The target is linear gramicidin dehydrogenase LgrE, a bacterial protein.

Target sequence: MLNTTYTNNSACYRIFKARPNASKRLIILPHAGGSASYFRHWANIADSDLEVVVVQYPGRENRMAEPLISDMDRLVGNLATGLKAILNKPYILFGHSMGGGIAYELAMRIQAYRYPPPTQLVVSAVEGPSCHHATEVHKAPDEVMLNELKRLNGTKVDLNALPELLEMMLPLLRNDYQLIETYQPNLNAPKLQLPITVMLGSTDTELTYEEAQAWQQVSSQPINIEVYEGAHFYLANHVEAILTHLGTLFPVQKTWLCAP

Starting minibinder sequence: MSEEIERVEKRMLALLILYYAIKDIIEDLKDMIFDIKKSEDKNKEIIKALEEAIKELEKLAAEVLKKYNILRKIKKILEKQ

Modelled complex:
Amino acid sequence: MLNTTYTNNSACYRIFKARPNASKRLIILPHAGGSASYFRHWANIADSDLEVVVVQYPGRENRMAEPLISDMDRLVGNLATGLKAILNKPYILFGHSMGGGIAYELAMRIQAYRYPPPTQLVVSAVEGPSCHHATEVHKAPDEVMLNELKRLNGTKVDLNALPELLEMMLPLLRNDYQLIETYQPNLNAPKLQLPITVMLGSTDTELTYEEAQAWQQVSSQPINIEVYEGAHFYLANHVEAILTHLGTLFPVQKTWLCAP
Amino acid sequence: MSEEIERVEKRMLALLILYYAIKDIIEDLKDMIFDIKKSEDKNKEIIKALEEAIKELEKLAAEVLKKYNILRKIKKILEKQ
């Protein structure tokens, strides 16, 4: 008898390798133009005690029929609602680039709603909120957006060989750029009451180490900064190391003392 | 004319949904191969069957994209009118 798992295709996340007995979760928020598939192999590499959950934003892959969302507050509200049921284990929020900004806003919303908090917020390759700059790349000509698609390589599709997919992906990338470029973080908001780990590539030109340090301004707890060899997508070459490190950020479980 | 464009766009969306559903199945099969190759048994007959299924699904995905491309060209013609 095949073991059929019901998949909710309208859910805001995907679980590529179910681990129902795992004691902890990693919830991943992808980058601009990205989809849950980019992180699929993280589920294969992760320890059996860590269930990997990857957020799927609307308007891509299995959510293609849903309208894109370019408003941060609306997207984060939908995520808080859609993720609530799976915050029932210790978990880490991990966001890369745009996904780091979304993960931060989600953590703020979770705290405001008094939902079970993550044990750690991990933000990758993204500046602290006080350093966030509004730009207008989302208004750029298609040629500029095509160069951004090639730079991001957020799909496993050969973009030069499939020009029809480029036409579909441009509006998606433009939407995601609009979301992060028009986003205005509230710098007067209460601080997060949880630790933050900032991860970045040693040669990433999109943020400075000082801009990574700015994450300290939004947390009441000490931040940690991890530098990996590589550029903006450094994480592609460090998956096992990152997953191992993330595993160490969960609390150590108590050992029961047997009465003699 | 805008009704015709909307009808073409709806069909193009349906083809993209189908394309990504096929790609998702392909990735599921690749994950199964990955798990088998890590197991002690490394059942070569099952791996070969899965690889053959992946090849057939890749052909199907390519046909879906061909139909999408036809509709994309039709949409561009309609937009010039």

All structures and effects described here come from comparing computed models, and none has been measured.

Variant 1 makes the edits L13V/L65K in the binder. L13, in the first helix, rests on target M64 and A65, while L65, in the second helix, lies against target E164. The variant is predicted to bind more weakly, so the starting design remains the parent sequence. Both new side chains keep the old partners, but binder F34 loses touch with target N44. Lysine forms no salt bridge with E164 despite the opposite charges, and either edit may give up useful nonpolar surface.

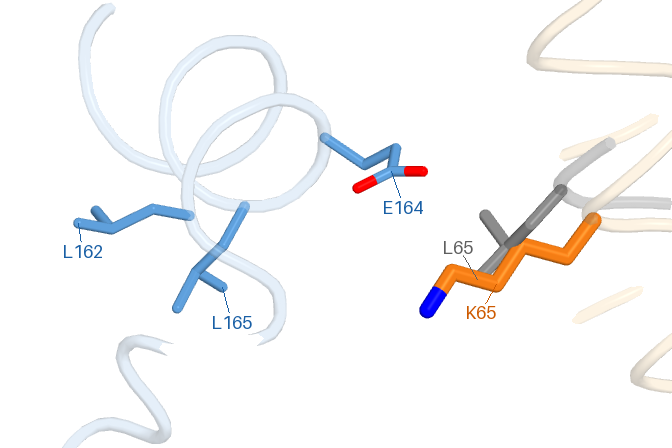
L65K near target L162, E164 and L165, with the old side chain in gray, the new one in orange and target residues in blue. The close-ups each come from a single predicted structure, whose polar contacts are dashed; a bond that most other predictions lack is treated as absent in the text.

Variant 2, Y19V/D31Q, changes the first helix. Binder Y19 only grazes target L165, whereas D31 forms a salt bridge with target R40 and a hydrogen bond with N44. Predicted binding is far weaker, and the edits are dropped. The model cannot place this binder reliably, so its contacts are unknown. Glutamine lacks the charge that pairs with R40, a plausible cause, although valine at 19 may also contribute.

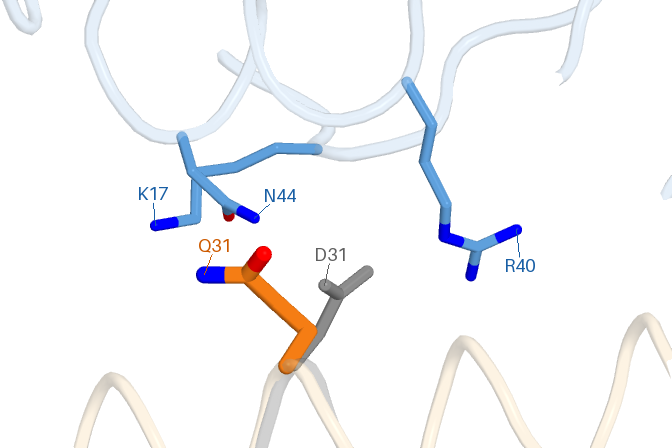
D31Q beside target K17, R40 and N44, with the variant laid onto the earlier design's pose.

Variant 3 carries K48S/N69S, both in the second helix. Binder K48 has no lasting contact with the target, and N69 just brushes target E164. This variant is predicted to bind more tightly and becomes the parent sequence. S48 still stays clear of the target, but S69 sits against E164 and hydrogen-bonds to it. A short hydroxyl side chain probably suits the approach to this carboxylate, though the two edits are not tested separately.

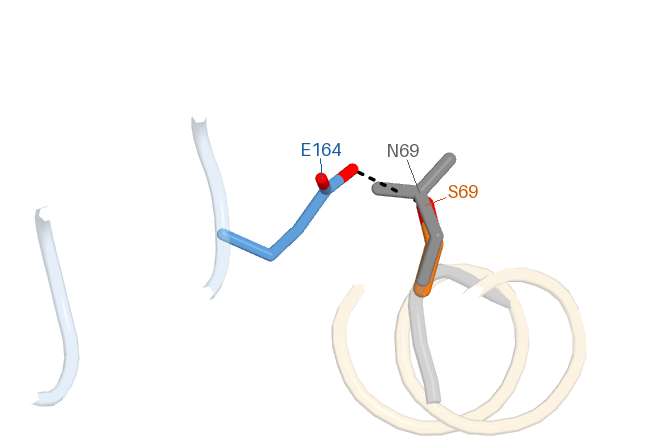
N69S shown with target E164.

In variant 4, F34W/Y68W, the edits fall on binder F34, which lies on target N44, and binder Y68, which lies on target E164. Tighter binding is predicted, and both tryptophans are carried forward. W34 covers I45 as well as N44, and W68 rests on E167 and M168. The binder also shifts: L65 picks up contact with E164, the S69 hydrogen bond moves from E164 to E167, and Y19 leaves L165. The larger rings plausibly bury more nonpolar surface on the target's isoleucine and methionine, but the gain belongs to the pair.

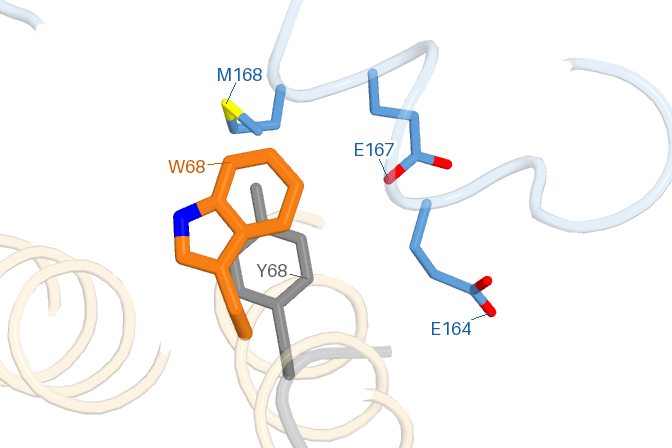
Y68W among target E164, E167 and M168.

Variant 5 is I17S/D35Q. In the first helix, I17 makes marginal contact with target M64, and D35 forms a salt bridge with target K17. The model expects weaker binding, and the parent sequence stands. S17 has no stable target contact, and Q35 hardly reaches the lysine. Losing the charge pair is a likely cost, and serine, which forms helices less readily than isoleucine, may add to it.

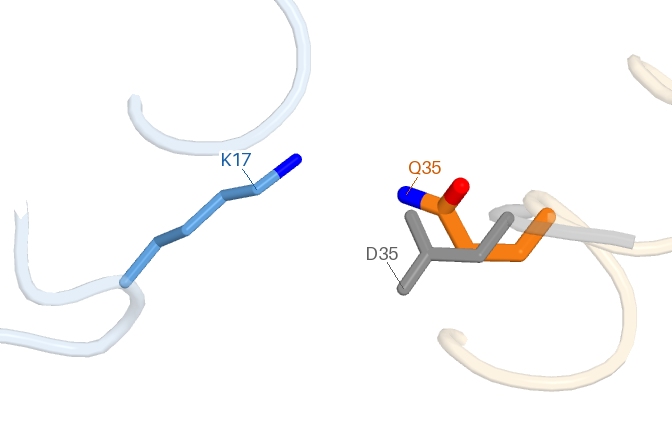
D35Q shown with target K17.

Variant 6 introduces L13F/E27N, where binder L13 covers target M64 and A65 and binder E27 leans on target R40. Predicted binding is about the same, so neither edit is kept. F13 and N27 retain those partners, and binder I17 settles against M64. Unless the effects cancel, position 13 has room for a ring and position 27 does not need its negative charge.

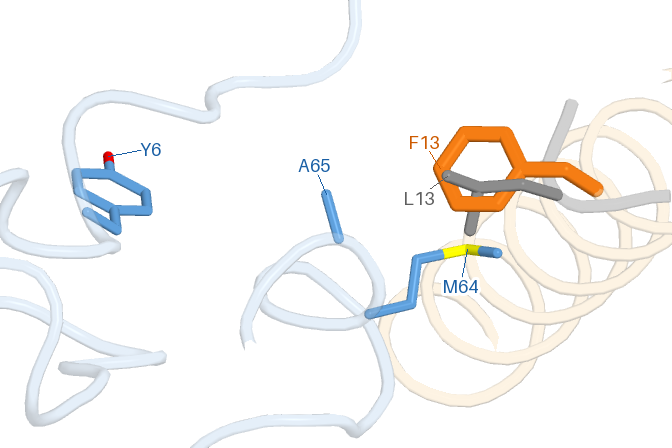
L13F near target Y6, M64 and A65.

Variant 7 combines Y20W/E27G. Binder Y20 spans target E61, M64 and M168, and E27 again starts against target R40. The result is predicted to bind more tightly and takes over as the parent sequence. W20 touches the same residues as the tyrosine. G27 scarcely contacts R40, while binder D24 regains a salt bridge to that arginine. The indole may cover the methionines better, or removing the glutamate side chain may leave R40 freer to pair with D24.

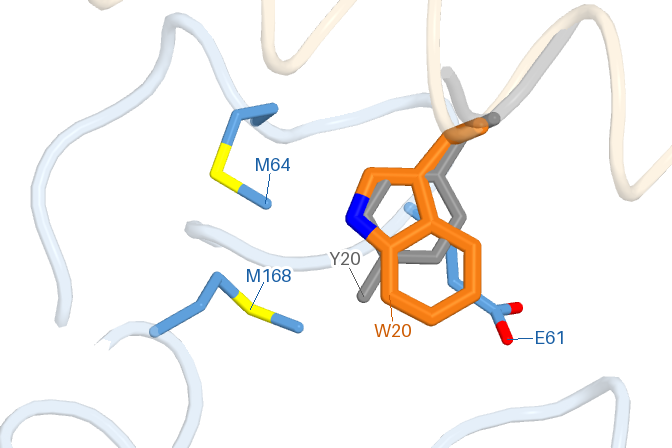
Y20W among target E61, M64 and M168.

Variant 8 makes W20F/K38Q, replacing the binder ring that lies on target E61, M64 and M168 and a lysine with no consistent target contact. There is little change in predicted binding, and the parent sequence is retained. F20 reaches the same residues, and Q38 stays off the interface. The smaller ring appears sufficient for this patch.

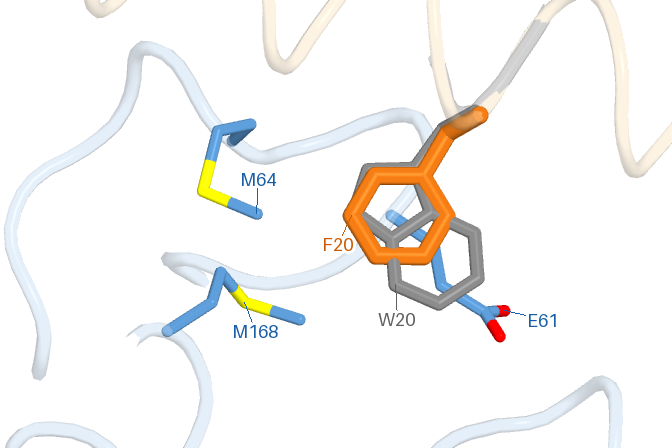
W20F beside target E61, M64 and M168.

Variant 9, L65V/K66S, alters neighbors in the second helix. L65 now lies on target E164 and L165, and K66 lies on E164. This pair is predicted to bind more weakly and is set aside. V65 trades L165 for M168, and S66 no longer holds a contact. Elsewhere, binder W20 loses M168 while I17 gains M64. Shortening both side chains probably loosens the fit around E164 and L165, and both replacements are also less favorable in a helix.

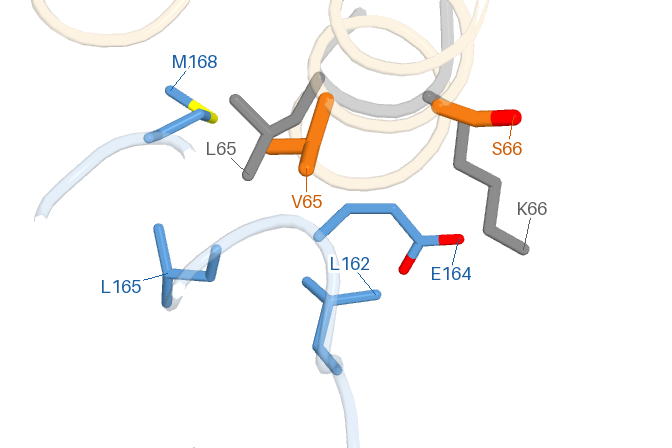
L65V/K66S near target L162, E164, L165 and M168.

In variant 10, W34Y/K66R, the outgoing binder residues are the tryptophan on target N44 and I45 and the lysine on target E164. Binding is predicted to be essentially unchanged, and the parent sequence stays. Y34 keeps N44 but not I45, and R66 only skims E164. Those lost contacts seem to matter little, hinting that the earlier gain from the tryptophan pair owes more to position 68.

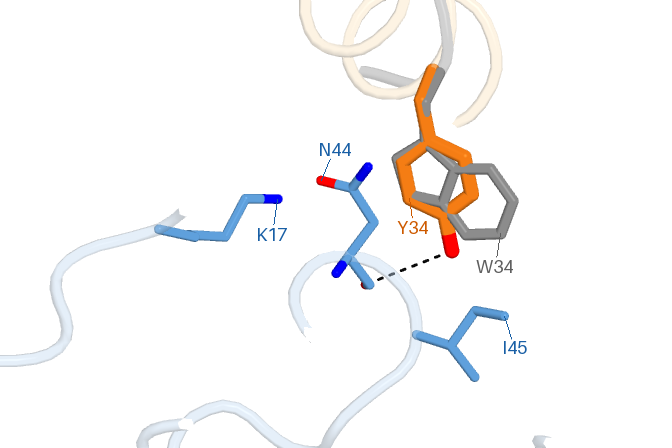
W34Y beside target K17, N44 and I45.

Variant 11 carries L16F/G27I in the first helix. L16 nestles against target M64 and M168, while G27 is at the very edge of contact with target R40. The variant is predicted to bind far more weakly and is discarded. No dependable binding pose emerges, so any explanation is tentative. Phenylalanine might crowd the methionines, or a branched, nonpolar isoleucine might disturb the salt bridges around R40.

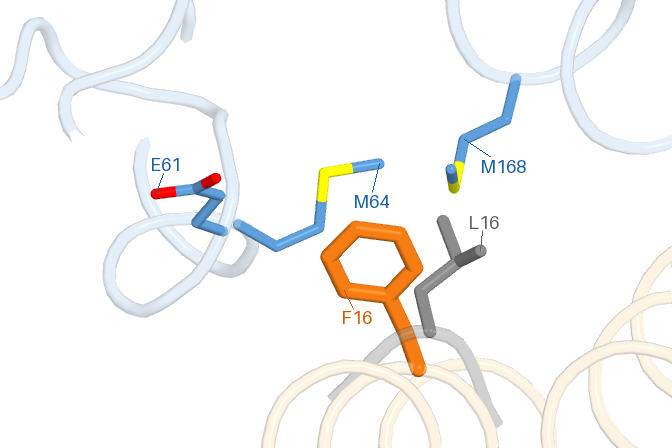
L16F shown with target E61, M64 and M168.

Variant 12, W68Y/S69N, restores two starting residues. Binder W68 covers target E167 and M168, and S69 touches E164 while hydrogen-bonding to E167. Weaker binding is predicted, leaving the parent sequence in place. Y68 merely grazes E164, N69 touches it without the hydrogen bond to E167, and binder K66 loses its contact. This supports the idea that tryptophan and serine together seat the second helix, without separating their contributions.

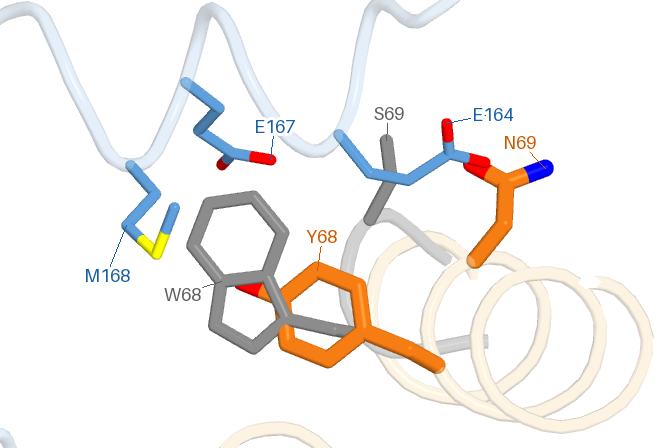
W68Y/S69N among target E164, E167 and M168.

Variant 13 is G27D/L65F. Binder G27 has only a faint contact with target R40, and L65 rests on target E164 and L165. Predicted binding weakens, so the edits are not adopted. D27 meets R40 without forming a salt bridge, and F65 extends to M168. Binder I17 gains M64 and R72 gains E167, but W20 loses M168, K66 loses E164, and the S69 hydrogen bond to E167 disappears. The bulkier ring may displace its neighbors, although the aspartate could share the blame.

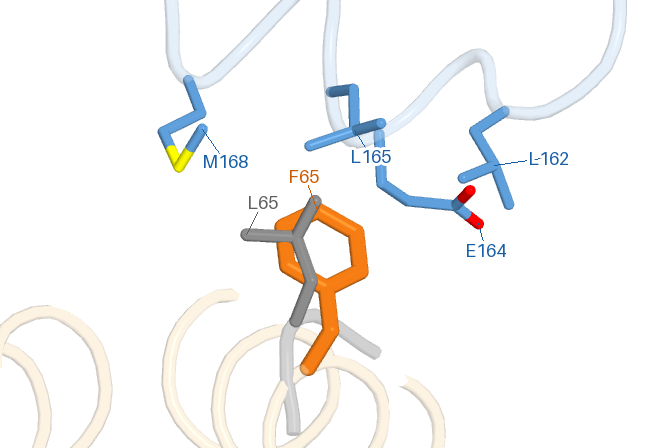
L65F near target L162, E164, L165 and M168.

Variant 14 makes M1S/W20N. Binder M1, at the chain's tip, has no stable target contact, whereas W20 lies across target E61, M64 and M168. The prediction is for roughly equal binding, and the parent sequence is kept. S1 remains off the interface, and N20 touches only E61. The contacts do not explain why leaving both methionines costs so little. A ring at 20 seems dispensable, which casts doubt on tryptophan as the source of the gain from Y20W/E27G.

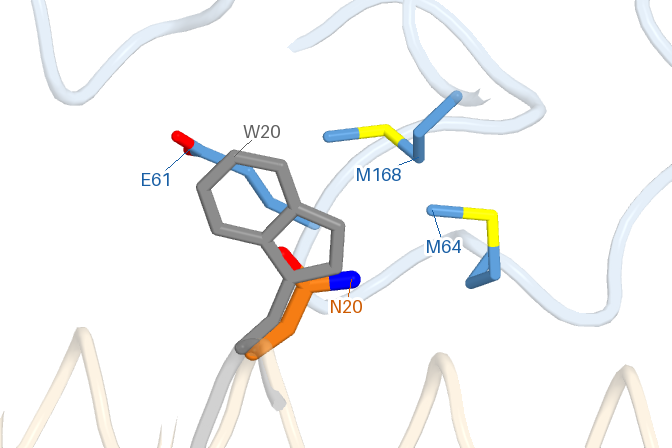
W20N beside target E61, M64 and M168.

Variant 15 pairs W20F/K66R, replacing binder W20 on target E61, M64 and M168 and binder K66 on target E164. It is predicted to bind about as tightly as the parent sequence, which is retained. F20 preserves the ring's contacts, and R66 makes only slight contact with E164. Both edits again appear to be tolerated.

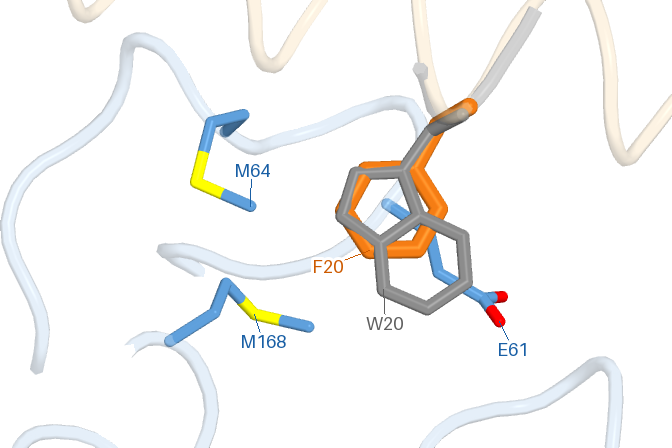
W20F shown with target E61, M64 and M168.

The best design overall is variant 7, which carries Y20W/E27G/F34W/K48S/Y68W/N69S relative to the start. Its interface is modelled with confidence, and it is predicted to bind far more tightly than the starting design.

Final sequence: MSEEIERVEKRMLALLILYWAIKDIIGDLKDMIWDIKKSEDKNKEIISALEEAIKELEKLAAEVLKKWSILRKIKKILEKQ

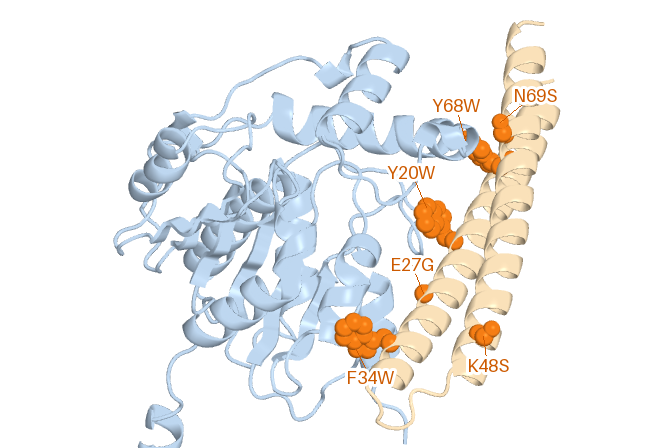
The whole final complex, with the target in pale blue, the binder in pale orange and side chains that differ from the start as orange spheres.

For this target, the predictions favor an acidic stripe along the binder's first helix: D24 pairs with target R14 and R40, D28 with R40, D31 with R40 and N44, and D35 with K17. Glutamine at 31 or 35 appears only in variants predicted to bind more weakly. Position 27 does well as glycine and seems to accept asparagine, while isoleucine and aspartate are suspect.

The target's patch of M64, A65 and M168 is met by nonpolar side chains, with leucine or phenylalanine at binder position 13 and leucine the safer choice at 16. Position 20 is permissive, and either tryptophan or tyrosine serves at 34, against target N44.

On the second helix, the predictions favor leucine at 65 against target E164 and L165, lysine or arginine at 66, tryptophan at 68 over E167 and M168, and serine at 69 to hydrogen-bond with E167. They argue against lysine, valine or phenylalanine at 65 and against returning 68 and 69 to tyrosine and asparagine. Because every edit is tested with a partner, these preferences for single positions remain inferences.